User: The target is the sulfurtransferase TusA.

Target sequence: MNFDVELNTLGMQCPVPIVKTAKKMKELQIGQVLKVISDDEGIKEDMPAWCKTTGNEFLGLEESGGQYTVYVKKVVG

Starting nanobody, numbered sequentially: QVQLVESGGGLVQAGGSLRLSCAASGFISDSFLTAWFRRAPGKEREFVAAIFLPRGSTFYTDSVKGRFTISRDHAKNTVSLQMNSLRPEDTAVYYCATLDLRLFEWYWGQGTRVTVSA

In silico complex, binder last:
Amino acid sequence: MNFDVELNTLGMQCPVPIVKTAKKMKELQIGQVLKVISDDEGIKEDMPAWCKTTGNEFLGLEESGGQYTVYVKKVVG
Amino acid sequence: QVQLVESGGGLVQAGGSLRLSCAASGFISDSFLTAWFRRAPGKEREFVAAIFLPRGSTFYTDSVKGRFTISRDHAKNTVSLQMNSLRPEDTAVYYCATLDLRLFEWYWGQGTRVTVSA
């Protein structure tokens, strides 16, 4: 999947990946896609929840070998 | 604007318990992360526990796992920290903080003092 910015959160436990996503998202422009890489299983439910409550778009999640790649789109400024 | 007020601090003997509360005056939405930090004498502020309000997910620093429990109060505008099996090393000023996860803005309380005597 195409993306504009990558954020690596490997080795970090929740809530750190969510906090870093929120911080990075502040730097993006509306319409840009953030790729988030994590090995914390909690991201599978926490990231969609973050998107729903903040109004940003959850594009998808890929899972391979204990590693999760999440794509989120900045929709709200 | 969010203002946070901590309460429940005090003096307790080692092995005892305290319950801290963090009350918010102002709007708190499900897009917030609420956390407790502490600062021991002569040390930097350190993370203790957090709750991710959208799902109620909880997180703890290793030194408090199994002893401290963060929870949202049934009253909905408070977040509590139940501290059991307290040790002298837990002596610190405890701060409530909340992060607006959409705007990435932190709000802090003034702190509540916890003293654990041997």
């Amino acid at each position: 999947m195409n993306f504009d910015v990558e954020l690596n959160t490997l080795g970090m436990q929740c809530p750190v990946p969510i906090v870093k996503t929120a911080k990075k998202m502040k730097e993006l422009q509306i319409g840009q896609v953030l790729k988030v890489i994590s090995d914390d299983e909690g991201i599978k439910e926490d990231m969609p929840a973050w998107c729903k409550t903040t109004g940003n778009e959850f594009l998808g999640l890929e899972e391979s070998g204990g590693q999760y790649t999440v794509y989120v789109k900045k929709v709200v400024g | 604007q969010v203002q946070l007020v901590e309460s429940g601090g005090g003096l307790v003997q080692a092995g005892g318990s305290l319950r801290l509360s963090c009350a918010a005056s102002g709007f708190i939405s499900d897009s917030f992360l609420t956390a407790w930090f502490r600062r021991a004498p002569g040390k930097e502020r350190e993370f203790v526990a957090a709750i991710f309000l959208p799902r109620g997910s909880t997180f703890y620093t290793d030194s408090v796992k199994g002893r401290f429990t963060i929870s949202r109060d049934h009253a909905k505008n408070t977040v509590s920290l139940q501290m059991n099996s307290l040790r002298p090393e837990d002596t610190a000023v405890y701060y409530c903080a909340t992060l607006d996860l959409r705007l990435f803005e932190w709000y802090w309380g003034q702190g509540t003092r916890v003293t654990v005597s041997a």

Reply: All structures and outcomes discussed here are computational predictions of the interface, not measurements.

User: What does D30Q/F104D do to the nanobody?

Reply: This mutant is predicted to bind worse, so the starting design remains the baseline. Originally, D30 in CDR1 rests against target T53, and F104 in CDR3 lies across the target's helical V19, A22, K23 and K26. The mutant has no reliable bound arrangement. Trading a broad nonpolar ring for a small charged group is a plausible cause, but the two edits are not separated.

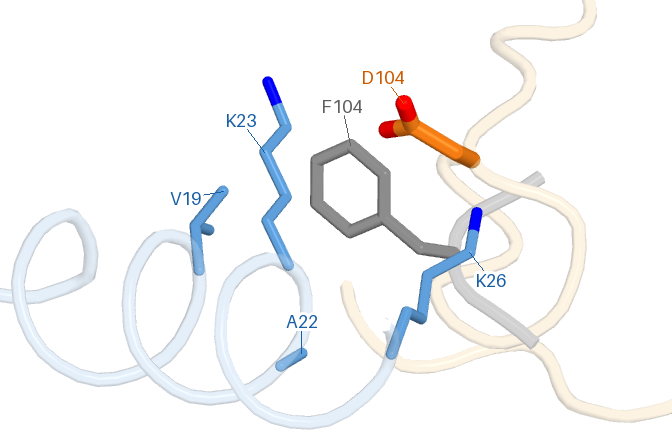
F104D is shown near target V19, A22, K23 and K26, with the old side chain gray, the new one orange and target residues blue. In every panel, a dashed line is a polar contact in that particular model; a bond that most other predictions lack is treated as absent in the text.

User: What about R55T in CDR2?

Reply: The modelled interaction gets stronger, and R55T enters the baseline. Arginine forms salt bridges with target E45 and D46. Threonine still touches both and hydrogen-bonds to D46, while binder R102 loses contact with target V76. A compact hydroxyl side chain seems to suit this acidic patch better than a long, charged one.

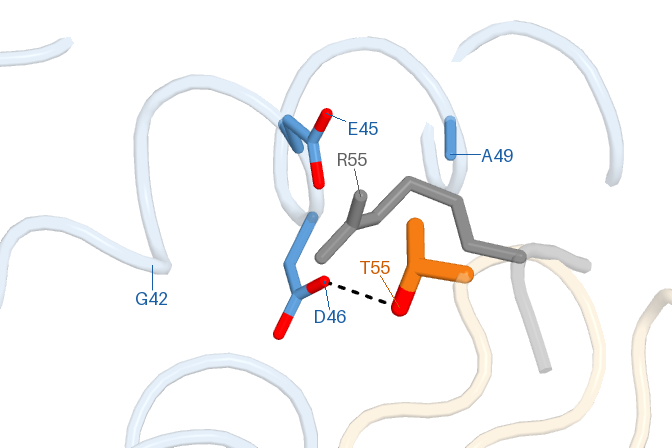
R55T appears beside target G42, E45, D46 and A49.

User: And D30R/R102L?

Reply: The pair is expected to help, and both edits carry forward. Binder position 30 only grazes target T53 either way. In CDR3, L102 keeps arginine's contact with target T54 and adds V76, a natural partner for leucine. Binder S31 also gains a hydrogen bond to target T53. The nonpolar packing may explain the gain, though neither edit is tested alone.

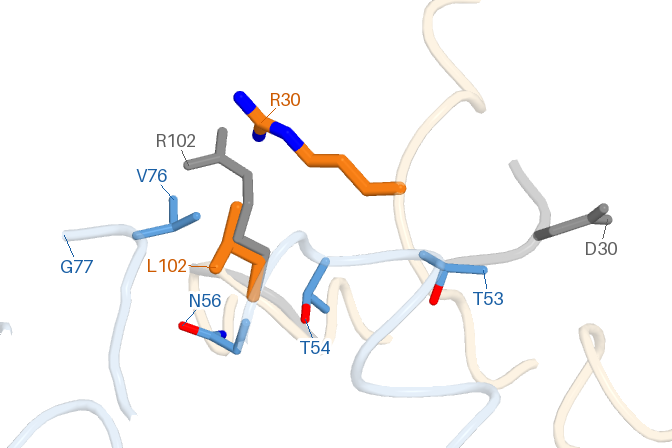
R102L and D30R are drawn with target T53, T54, N56, V76 and G77.

User: How does L103I fare?

Reply: It is predicted to bind about as well, and the baseline keeps leucine. Both residues hydrogen-bond to target K26 through the CDR3 backbone, which probably explains why a similar side chain makes little difference.

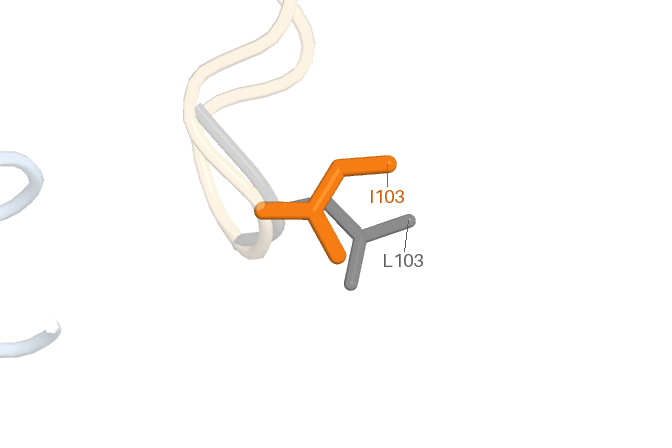
L103I is shown with no target residue near enough to draw.

User: What happens with L33I/S57R?

Reply: The modelled interaction gets weaker, so neither edit stays. Position 33 in CDR1 touches target P15 before and after. In CDR2, S57 hydrogen-bonds to target D46, whereas arginine contacts C14, G42 and D46 and forms salt bridges with D40 and D46. Meanwhile, binder S31 loses its hydrogen bond to target T53, and binder F52 leaves target P15. Those losses may outweigh the new charge pairs.

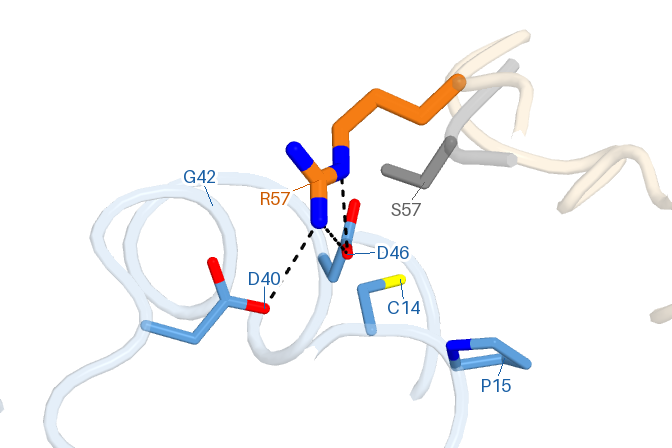
S57R is pictured among target C14, P15, D40, G42 and D46.

User: What about T58I/L103D?

Reply: This mutant is predicted to bind much worse and is dropped. In the baseline, T58 in CDR2 only brushes target C14 and P15, and the backbone of binder L103 bonds to target K26. The mutant cannot be placed with confidence, so its contacts cannot tell us which edit is responsible.

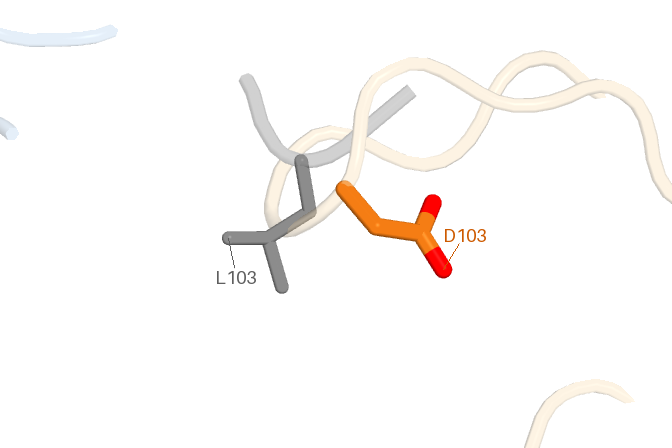
L103D appears alone, as no target residue lies within drawing range.

User: What if T55R restores the original arginine?

Reply: That is expected to hurt greatly, so T55 stays. Arginine replaces the hydrogen bond to target D46 with a salt bridge and also reaches G42 and E45. Binder F32 gains contacts with target A49, W50 and T53, but binder S31 and P54 lose their interactions with T53, and binder F52 loses W50. The longer side chain appears to shift how the loops sit.

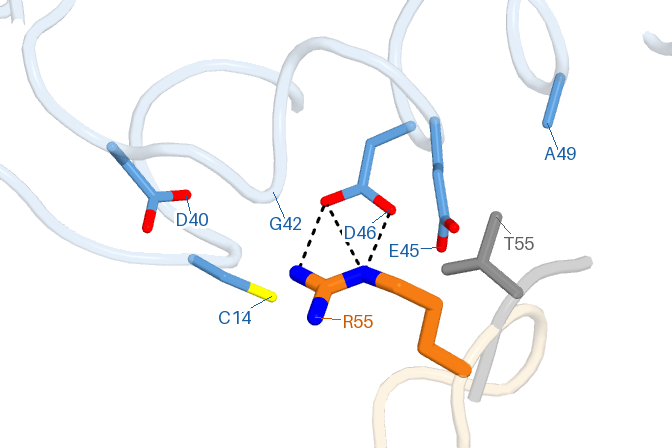
T55R is shown with target C14, D40, G42, E45, D46 and A49.

User: How about F104I?

Reply: The modelled interaction gets much weaker, and the baseline is unchanged. Isoleucine still meets target A22, K23 and K26 but misses V19. Binder F59 gains target C14, while the binder's S31 bond to target T53 and its F52 contact with target P15 disappear. Being nonpolar seems insufficient here without the ring's reach.

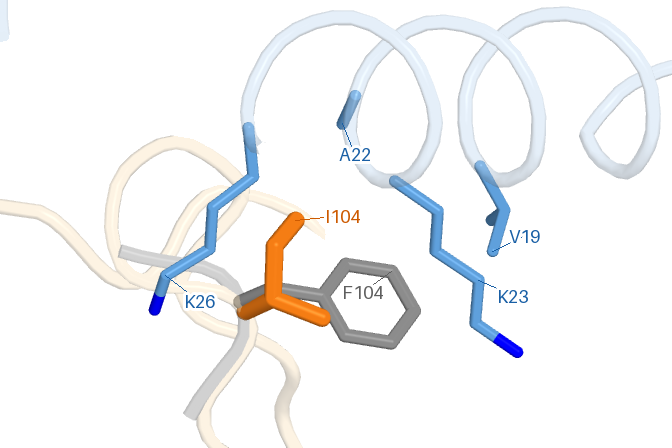
F104I is drawn against target V19, A22, K23 and K26.

User: And T55D?

Reply: It is predicted to bind far worse and is not kept. Threonine hydrogen-bonds to target D46, whereas the aspartate mutant yields no dependable complex. Repulsion from the target's acidic E45 and D46 could contribute.

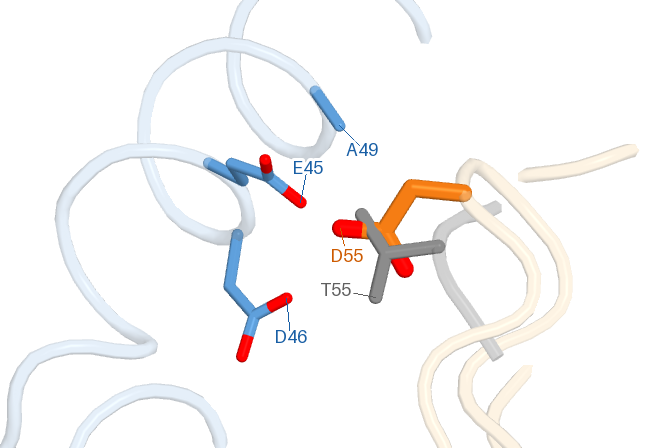
T55D appears near target E45, D46 and A49.

User: What does L101V do in CDR3?

Reply: This edit is expected to hurt badly, so leucine remains. L101 nestles against target V19, A22 and W50, and its backbone hydrogen-bonds to W50. With valine, the binder's placement is uncertain. A side chain one carbon shorter may fail to fit this nonpolar patch between helices.

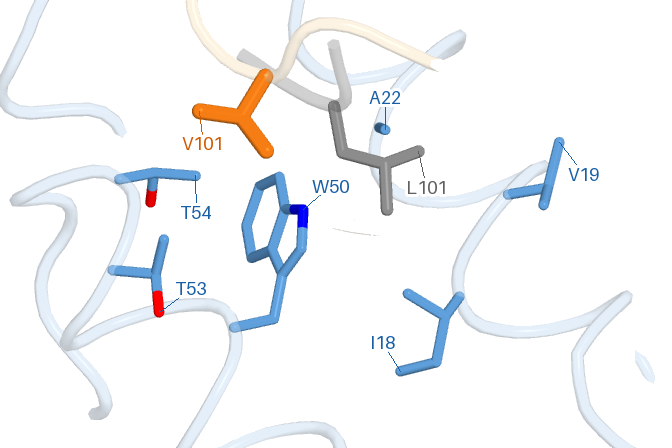
L101V is pictured with target I18, V19, A22, W50, T53 and T54.

User: What about F59I in CDR2?

Reply: The mutant is predicted to bind much better and becomes the baseline. Phenylalanine lies against target Q13 and V16, while isoleucine contacts Q13 and P15. The smaller, branched side chain may fit the loop around that proline more closely, although this modest contact change does not fully explain so large a gain.

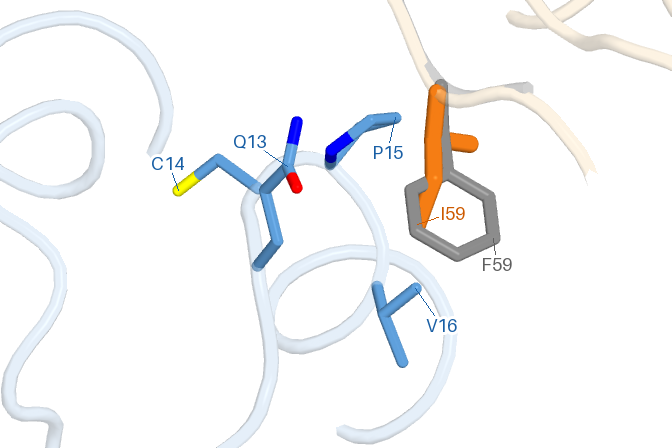
F59I is shown beside target Q13, C14, P15 and V16.

User: How does T55H compare with that baseline?

Reply: The modelled interaction gets far weaker, and threonine is retained. T55 sits against target D46 and hydrogen-bonds to it, but no trustworthy arrangement emerges with histidine. Its ring can form hydrogen bonds too, so bulk or geometry may be the obstacle.

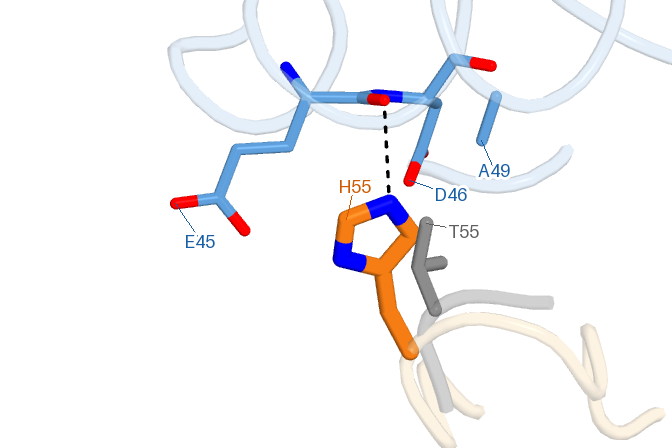
T55H is drawn with target E45, D46 and A49.

User: And L33I/P54M?

Reply: Together they are expected to hurt substantially, and both are discarded. Binder position 33 keeps its contact with target P15. In CDR2, M54 retains proline's contact with target T53 and adds A49, while binder S57 gains target C14. These additions do not explain the decline. Proline's rigidity may support the loop, but L33I could also be responsible.

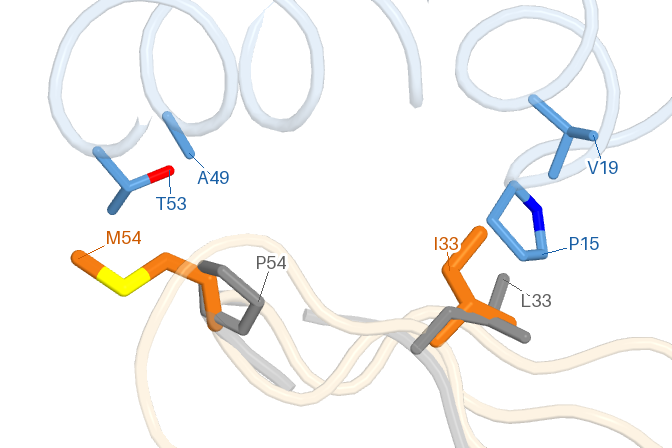
P54M and L33I appear with target P15, V19, A49 and T53.

User: What happens with T55N?

Reply: This mutant is predicted to bind much worse, leaving the baseline as it is. It has no convincing bound position to compare with threonine's hydrogen bond to target D46. Asparagine is neutral and polar, so charge alone cannot explain the pattern here. Threonine's particular shape and hydroxyl placement probably matter.

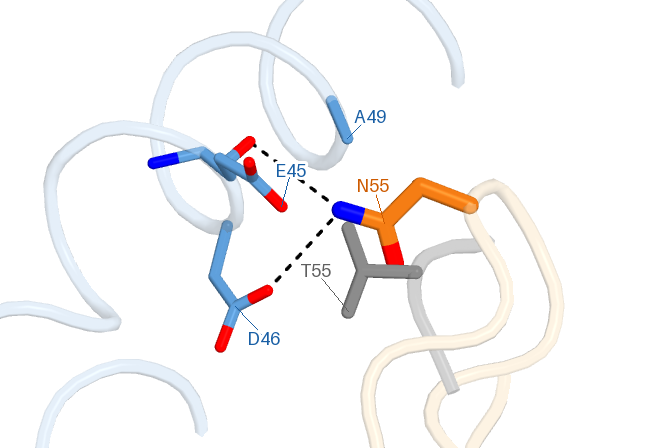
T55N is pictured next to target E45, D46 and A49.

User: How about L101F?

Reply: The modelled interaction gets much weaker, so L101 stays. Phenylalanine keeps target V19, A22 and W50 and adds I18, but the backbone hydrogen bond to W50 is lost. Taken with L101V, this suggests a site matched to leucine's size and shape.

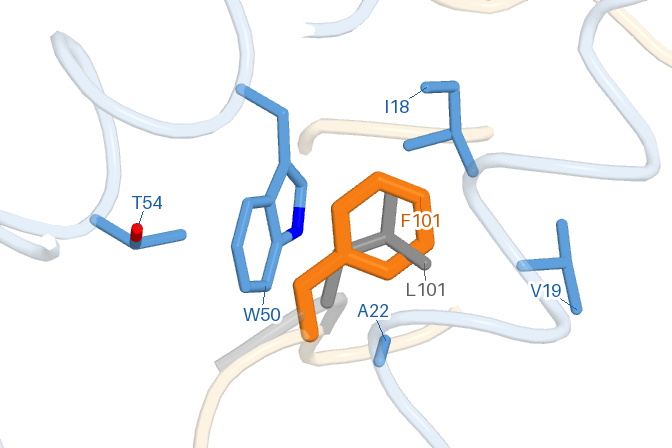
L101F is shown among target I18, V19, A22, W50 and T54.

User: What does F32N/S57L do?

Reply: It is expected to hurt a great deal and is not adopted. Position 32 in CDR1 has no consistent target contact in either form. Binder S57 touches target P15 and hydrogen-bonds to D46, whereas leucine contacts C14 instead. Binder P54 gains target A49, but binder F52 loses target W50 and binder T55 loses its own bond to D46. Losing both hydrogen bonds is a plausible cause, though an effect of F32N cannot be excluded.

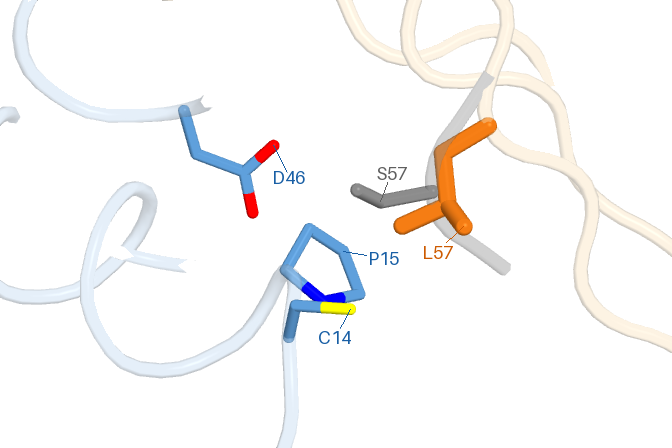
S57L is drawn beside target C14, P15 and D46.

User: Which design is best overall, and what does this target want from a binder?

Reply: The best carries D30R/R55T/F59I/R102L. It is predicted to bind much better than the starting nanobody, with a confidently modelled interface.

Final sequence: QVQLVESGGGLVQAGGSLRLSCAASGFISRSFLTAWFRRAPGKEREFVAAIFLPTGSTIYTDSVKGRFTISRDHAKNTVSLQMNSLRPEDTAVYYCATLDLLLFEWYWGQGTRVTVSA

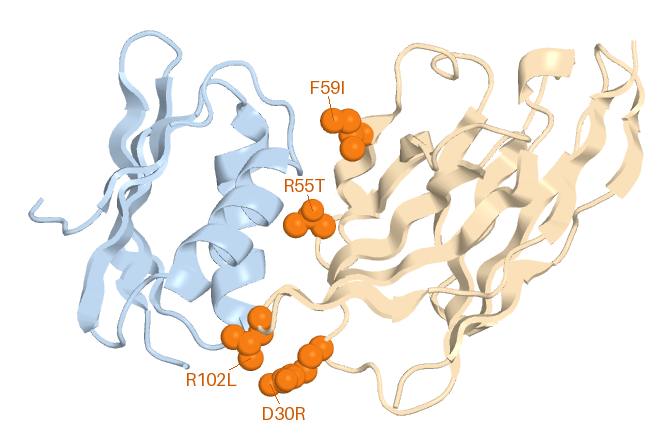
The whole final complex shows the target in pale blue and the binder in pale orange, with the D30R/R55T/F59I/R102L side chains as orange spheres.

In CDR3, the predictions favor well-fitted nonpolar side chains: leucine at 101 against target V19, A22 and W50, and phenylalanine at 104 across target V19, A22, K23 and K26. Binder L99 adds contact with target V19. Binder L102 meets target T54 and V76, though its benefit is seen only alongside D30R. Position 103 bonds through its backbone and accepts leucine or isoleucine.

In CDR2, they favor small hydroxyl side chains facing target D46: clearly threonine at 55, and more tentatively serine at 57. Isoleucine at 59 suits the target loop at Q13 and P15. Binder L33 and F52 also cover P15, with F52 extending to target I18, D46 and W50.

The predictions argue against arginine, aspartate, histidine or asparagine at binder position 55, against shrinking or enlarging L101, and against removing the F104 ring. Extra contacts or salt bridges do not ensure stronger predicted binding, especially when existing packing and hydrogen bonds are lost.